Biochemist: Which surface does this minibinder cover on its target, a GntR family transcriptional regulator? Here are the sequences.

Target: MSEMNVQPVARRPHLAEHIARSLSDEIASGRLRPGDRLPTEQFLSQNFGVSRNVVREGIATLRAQGLIQSRQGVGVFVSAAPQSEEPSTQRKPTSLLDGDNTIRNMFEVRAVLESQAAALAATHMTAHKLKMIQAAVLRMQYEGEPTLDTVNADLDFHRAVAAASGNDYLETMIRTVLEPMRALITMNFARRGPVFSNIPHAARGEHEELVQALTDRNAAAARQIMGQHIVIAASRFGYDIAFF

Starting binder: GVEEVRKELEKIKKDLKEIKERKRELEAEFLNGGDKKEIRKELEKLLAFLFRVMERLIKVMKDPDAGPFAERAERLFNRGYILIVQVYMLLAMV

Backbone model:
């Protein structure tokens, strides 16, 4: 009785765990980004050489870990941030990002303030202000693994746009709202690495579109692009917000 | 070990509950016309404590023995995440 290795039913779970680890590695590496759709069960079954039931078990593991979420009739998507499915008992919140409306409300305020700041920045744009904004965009460009500096460059971009608005009250309000964002980004970088640290890379096109609108002094376009950028950023954090 | 991870998570849970209660006390003091300088000082200390608790939680979540507690640790992380924002917003009001 000193040694007993009895695990007769673990053989199927071993295959499903392998699939879950493989997909988790793709998420951690950034090859599957928050909001990306996973390949179909049939594709995964064919490529892993396992039954579709085994794939479903691997997917269920990732869902339980909060790394992916299902949307009925649409597909399976990489989660913007770790979250778990709602527990079956009493609907006690276990979602990583839906405990209350605090963070959603913060993103909503950002959308209002920063979109207006972008419009004003376009109107008051100078060569110096534009260079400061462009420098932050360049720091967000990288190959390989992101650093904390490249992740913080996104916040520096938003601060530079606010500074360029020419309205000191607006800049001060935006800086205040961005302060907790720096803390949240730093913690996500420390905890998860690639999944959360890919935000500046995933947003590159949005930043470039905004820079073009600022260069063109197109206030209406700058407003819309920045507002939509914040909506997308919120979605990557797991929050759906409106911007009108 | 596993028991050490469990005990640390319980301590972290208790610390987060204490932080939430202290934040609510300071908010009540502010709304009742308390000394803004003292309230701000206490909120800054509370935020520093919250960051240290979250650092401990991140360390636990990376522990090889944390697997059995993954869901519990995720819930605590979210609670601390929200508290960070709430304390910052209260600081901005004070």
């Amino acid at each position: 009785m000193s040694e007993m290795n009895v695990q007769p039913v673990a053989r199927r779970p071993h295959l499903a765990e392998h699939i879950a680890r493989s997909l988790s590695d793709e998420i951690a590496s950034g090859r599957l980004r928050p909001g990306d759709r996973l390949p179909t069960e049939q594709f995964l079954s064919q490529n892993f050489g396992v039954s579709r039931n085994v794939v479903r078990e691997g997917i269920a593991t990732l869902r339980a870990q909060g790394l992916i979420q299902s949307r009925q009739g649409v597909g399976v998507f990489v989660s913007a941030a770790p979250q778990s499915e709602e527990p079956s008992t009493q609907r006690k919140p276990t979602s990583l990002l839906d405990g209350d409306n605090t963070i959603r409300n913060m993103f909503e305020v950002r959308a209002v303030l920063e979109s207006q700041a972008a419009a004003l920045a376009a109107t008051h744009m100078t060569a110096h202000k534009l260079k400061m904004i462009q420098a932050a965009v360049l720091r967000m460009q990288y190959e390989g693994e992101p650093t904390l500096d490249t992740v913080n460059a996104d916040l520096d971009f938003h601060r530079a746009v606010a500074a360029a608005s020419g309205n000191d009250y607006l800049e001060t309000m935006i800086r205040t709202v961005l302060e907790p964002m720096r803390a949240l980004i730093t913690m996500n970088f420390a905890r998860r690495g690639p999944v959360f640290s890919n935000i500046p890379h995933a947003a590159r096109g949005e930043h470039e579109e905004l820079v073009q609108a600022l260069t063109d002094r197109n206030a209406a376009a700058a407003r819309q692009i920045m507002g939509q950028h914040i909506v997308i950023a919120a979605s990557r954090f797991g929050y759906d917000i409106a911007f009108f | 070990g596993v028991e050490e991870v469990r005990k640390e998570l319980e301590k972290i849970k208790k610390d987060l509950k204490e932080i939430k209660e202290r934040k609510r006390e300071l908010e009540a003091e502010f709304l009742n016309g308390g000394d803004k300088k003292e309230i701000r000082k206490e909120l800054e200390k509370l935020l520093a404590f919250l960051f240290r608790v979250m650092e401990r939680l991140i360390k636990v979540m990376k522990d090889p023995d944390a697997g059995p507690f993954a869901e519990r640790a995720e819930r605590l992380f979210n609670r601390g995440y929200i508290l960070i924002v709430q304390v910052y917003m209260l600081l901005a009001m004070v």

Structural biologist: A mostly helical patch. The target's I103, M106, P180, A183, L184 and M187 form a nonpolar stretch, bordered by polar residues including D100, T102, E179, N188 and R191. The binder lays its second and third helices across it. Every structure and binding effect here is computed rather than measured.

Biochemist: What does the mutant E74M+V85A+Y88R do?

Structural biologist: It is predicted to impair binding severely. In the starting binder, E74 forms a salt bridge with the target's R191, V85 nestles among T102, I103, M106 and L184, and Y88 lies against E179 and P180. The swaps remove a negative charge, shrink a nonpolar side chain and replace a ring. Any could matter, but the mutant has no reliable pose to inspect.

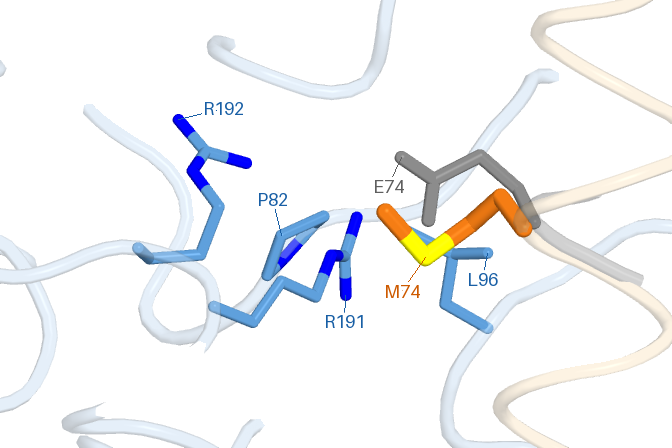
E74M overlaid on the starting pose near target R191 and R192, with the old side chain gray, the new one orange and target residues blue. The close-ups each come from a single predicted structure, whose polar contacts are dashed; the text counts only contacts that most of the models share.

Biochemist: How about E71M+I84N+M89V?

Structural biologist: Predicted binding is reduced. On the binder's third helix, E71 has no lasting target contact, while I84 rests on the target's M187 and M89 on P180. A polar asparagine and a shorter valine may cover those nonpolar partners less well, though the new contacts are too uncertain to tell.

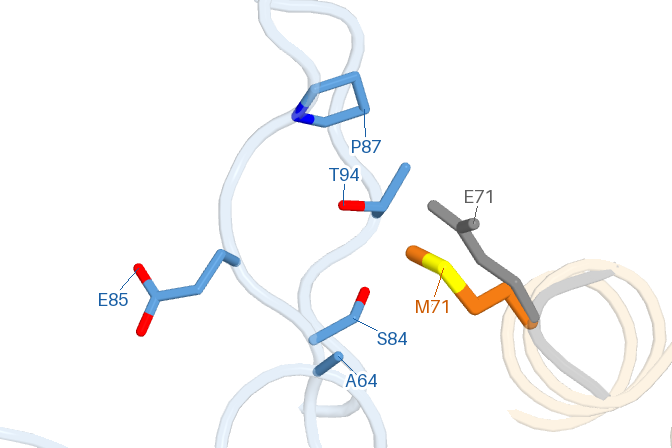
E71M overlaid on the starting pose, with target S84, E85 and P87.

Biochemist: And E74D+Y81F+A92P?

Structural biologist: Computed binding goes down, and the placement is again uncertain. Aspartate shortens the acid facing the target's R191. Phenylalanine lacks the hydroxyl of binder Y81, which hydrogen bonds to the target's N188. A92 only grazes the target's T176, but proline could disrupt the end of the binder's helix. I can't separate these effects.

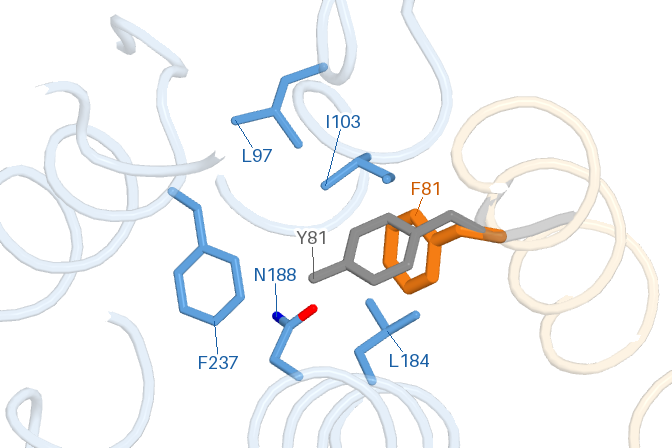
Y81F overlaid on the starting pose, with target I103, L184 and N188.

Biochemist: What happens with F51Y+F77Y+V85N?

Structural biologist: That mutant is predicted to weaken binding greatly. Binder F51 contacts the target's A183 and M187, and F77 contacts M187 and R191. Both rings gain a hydroxyl, while V85 turns polar in largely nonpolar surroundings. Burying polar groups without partners is costly, but with no dependable model of the complex, that is only a possible cause.

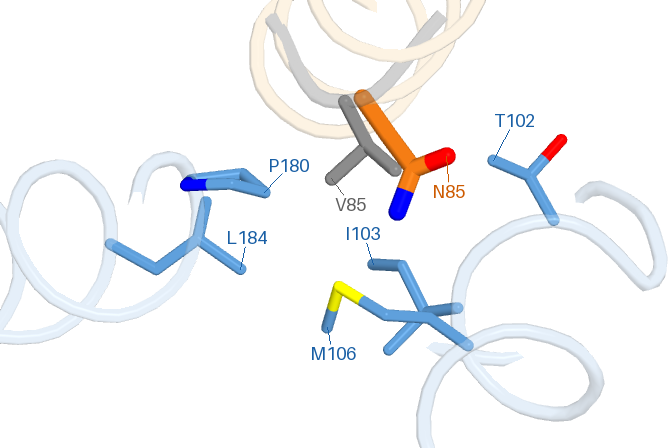
V85N overlaid on the starting pose, among target T102, I103, M106 and L184.

Biochemist: Take K62A+E74R+A92L.

Structural biologist: Predicted binding is sharply reduced, with no convincing pose. Binder K62 hydrogen bonds to the backbone of the target's A190, which an alanine side chain cannot do. E74R puts a positive charge where an acid pairs with R191, so repulsion is plausible. The leucine adds bulk near T176, to unknown effect.

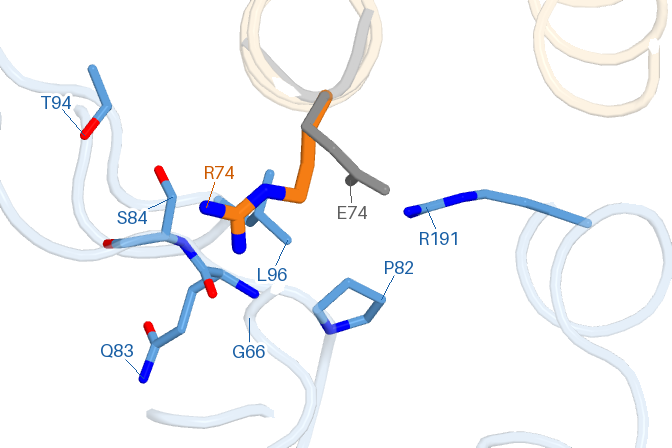
E74R overlaid on the starting pose, with target P82, L96 and R191.

Biochemist: What about N78L alone?

Structural biologist: It is predicted to impair binding. Binder N78 has no persistent contact to lose, and the mutant cannot be placed with confidence, so contacts don't explain this. Perhaps a bulkier side chain fits poorly beside the target's loop around L97.

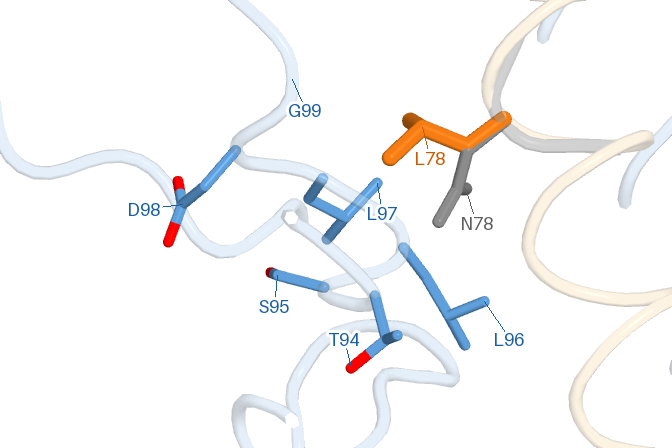
N78L overlaid on the starting pose, beside target L96, L97 and D98.

Biochemist: How does I58V+K62R+E74R fare?

Structural biologist: Computed binding goes down steeply. I58, on the binder's second helix, touches the target's M187, A190 and R191, and valine offers less to pack with. K62R keeps its charge but changes shape, while E74R again reverses the charge facing R191. The pose is unresolved, so no single swap can be blamed.

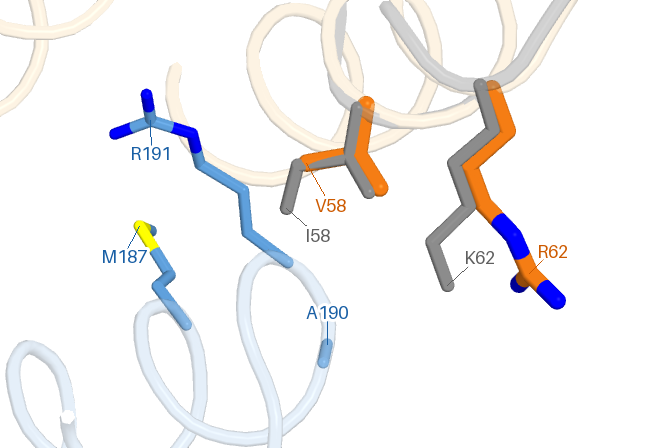
I58V and K62R overlaid on the starting pose, with target M187, A190 and R191.

Biochemist: And E74Q+N78T?

Structural biologist: Predicted binding is much reduced. Glutamine is about the size of glutamate but cannot form a salt bridge with the target's R191. That suggests the charge matters, although threonine at binder position 78 could also contribute, and no trustworthy pose emerges. The starting design remains the current lead.

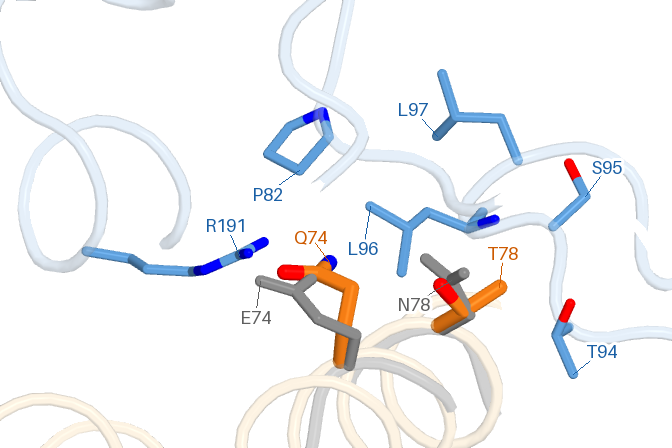
E74Q and N78T overlaid on the starting pose, with target L96, L97 and R191.

Biochemist: What does M61F+Q86R do?

Structural biologist: This pair is predicted to strengthen binding. Binder F61 lies against the target's R191 as methionine did, now offering a flat ring that suits arginine. R86 keeps the glutamine's hydrogen bond to the target's T102 and adds a salt bridge with D100. The binder shifts, so that its E74 also pairs with R192, its F51 leaves M187, and its Y81 loses both packing and hydrogen bonding with N188. The new charge pairs probably help, but neither swap is isolated. This mutant becomes the current lead.

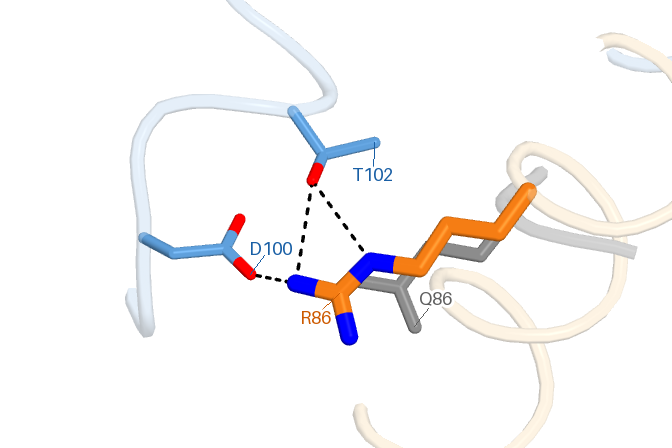
Q86R with target D100 and T102.

Biochemist: Now Y81N, on that background?

Structural biologist: Predicted binding is improved. The tyrosine contacts the target's I103, P180 and L184, whereas asparagine touches only L184. As the pose adjusts, binder F51 regains M187 and V85 settles against L184, though I84 loses M187. I infer that a smaller side chain lets its neighbors seat better, despite making less contact itself. Y81N joins the current lead.

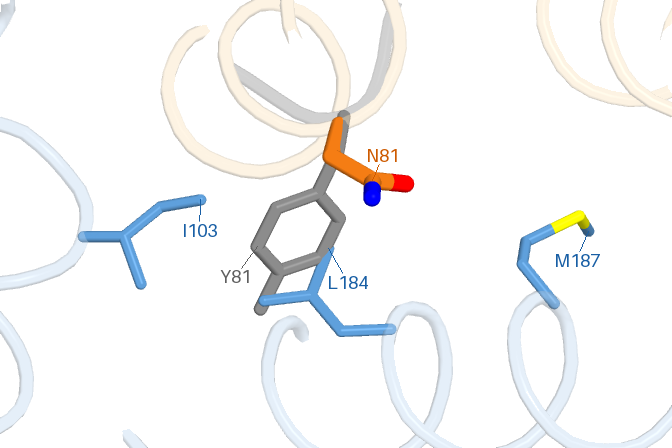
Y81N with target I103, L184 and M187, the previous binder overlaid on the new pose.

Biochemist: What about F61W+E74D+I82V?

Structural biologist: Computed binding goes down. Binder W61 stays against the target's R191, hydrogen bonds to its backbone and reaches R31. D74 keeps the salt bridge with R191, and V82 touches T102 and I103 as well as the isoleucine's partner, D100. The pose moves, and the contacts don't account for the loss. Touching more of the target need not mean fitting it better.

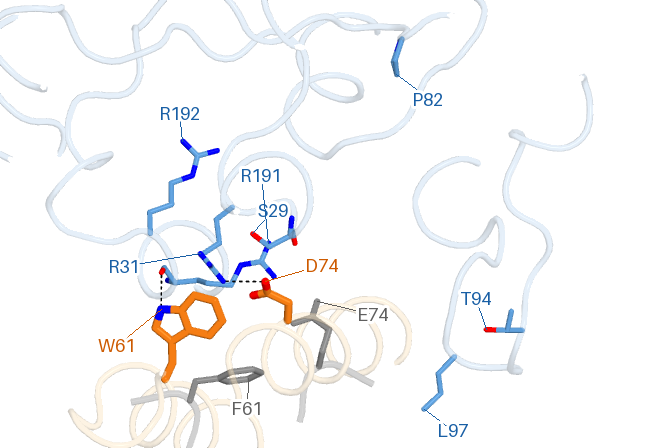
E74D and F61W with target R31, R191 and R192.

Biochemist: And F77Y+N78G+N81Q?

Structural biologist: That combination is predicted to improve binding. Binder Y77 preserves the ring's packing on the target's M187 and R191 and adds hydrogen bonds to N188, including its backbone. Q81 stays on L184 and, being longer than asparagine, also hydrogen bonds to N188. G78 just brushes L97. With a shift in pose, binder I84 recovers M187 while V85 leaves L184.

Satisfying N188 is a plausible reason, though the swaps share the credit. F77Y also appeared in the unfavorable mutant with F51Y and V85N, so a swap can't be judged by its company. All three carry into the current lead.

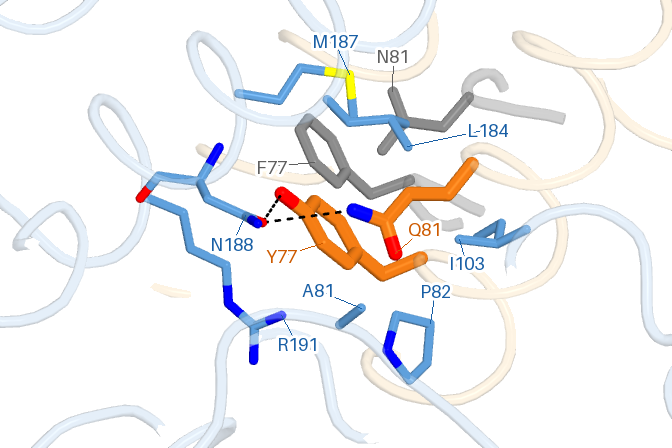
F77Y and N81Q with target L184, M187, N188 and R191.

Biochemist: What does Y88N do?

Structural biologist: It is predicted to weaken binding. The binder's tyrosine spans the target's E179 and P180, but asparagine retains only P180. The binder repositions and its M89 picks up T176, apparently without compensating. A broad ring probably covers this spot better than a short amide.

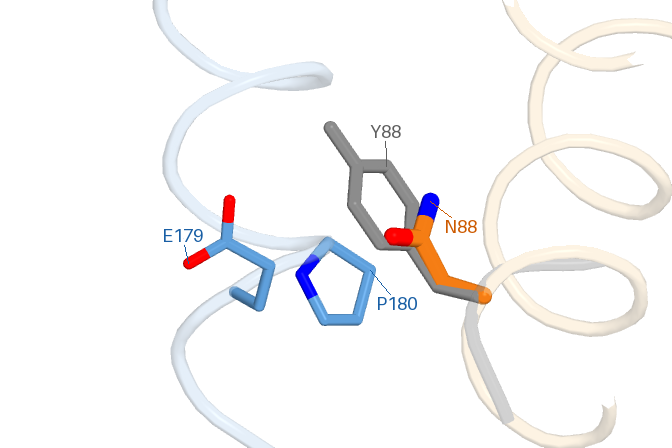
Y88N with target E179 and P180, the previous binder overlaid on the new pose.

Biochemist: How about R86Y+Y88I?

Structural biologist: Computed binding goes down a long way. Binder Y86 still hydrogen bonds to the target's T102, but the salt bridge with D100 is gone. I88 keeps contact with E179 and P180, and in the altered pose binder Q81 gains I103 and M89 gains T176. Losing the charge pair is a likely cost, and losing the ring at 88 may add to it.

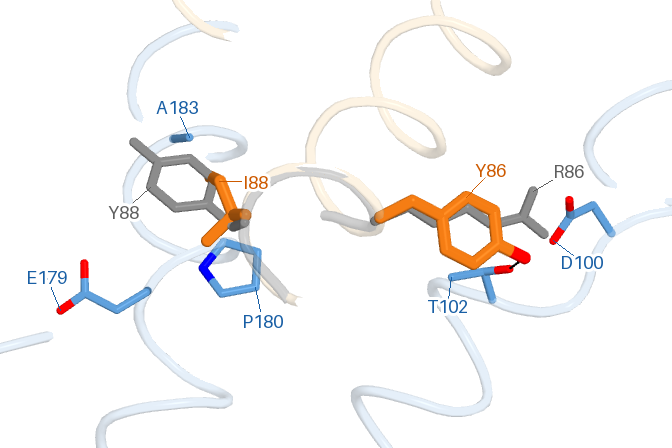
R86Y and Y88I with target D100, T102, E179 and P180, the previous binder overlaid on the new pose.

Biochemist: And M54S+F61Y?

Structural biologist: Predicted binding is heavily reduced. Binder M54 leans on the target's M187, which a small, polar serine would struggle to cover. F61Y adds a hydroxyl to the ring beside R191. Either could be responsible, since the prediction settles on no credible arrangement.

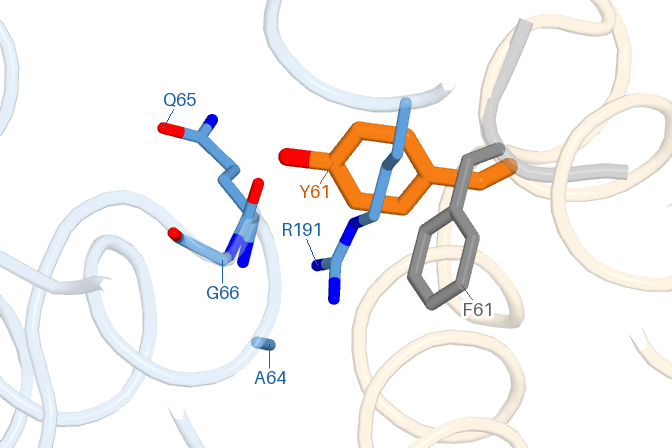
F61Y overlaid on the current lead's pose, with target Q65, G66 and R191.

Biochemist: Which design comes out best overall?

Structural biologist: The one carrying M61F+F77Y+N78G+Y81Q+Q86R relative to the start. Its predicted binding is greatly improved, and its interface is modelled with confidence.

Final binder: GVEEVRKELEKIKKDLKEIKERKRELEAEFLNGGDKKEIRKELEKLLAFLFRVMERLIKVFKDPDAGPFAERAERLYGRGQILIVRVYMLLAMV

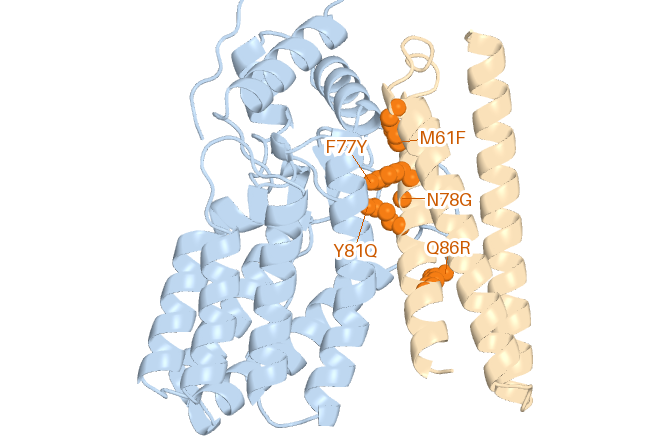
The final complex, with the target pale blue, the binder pale orange and side chains that differ from the start as orange spheres.

Biochemist: So what does this target want from a binder?

Structural biologist: The predictions favor a nonpolar center with matched polar edges. Binder M54, I58, Y77 and I84 surround the target's M187, with F51 on A183 and V85 against T102, M106 and P180. The target's R191 suits phenylalanine at binder position 61 and glutamate at 74, with K62 bonding to the neighboring A190 backbone. Its N188 takes hydrogen bonds from Y77 and Q81, and position 81 seems to prefer an amide to a bulky ring. Arginine at 86 serves the target's D100 and T102, and tyrosine at 88 covers E179 and P180.

The predictions argue against leucine at 78, where the best design has glycine, and asparagine at 88. More tentatively, because those swaps come in combinations, they disfavor replacing E74, giving up the positive charge at 86, enlarging F61, or putting small or polar side chains at 54, 58, 84 and 85.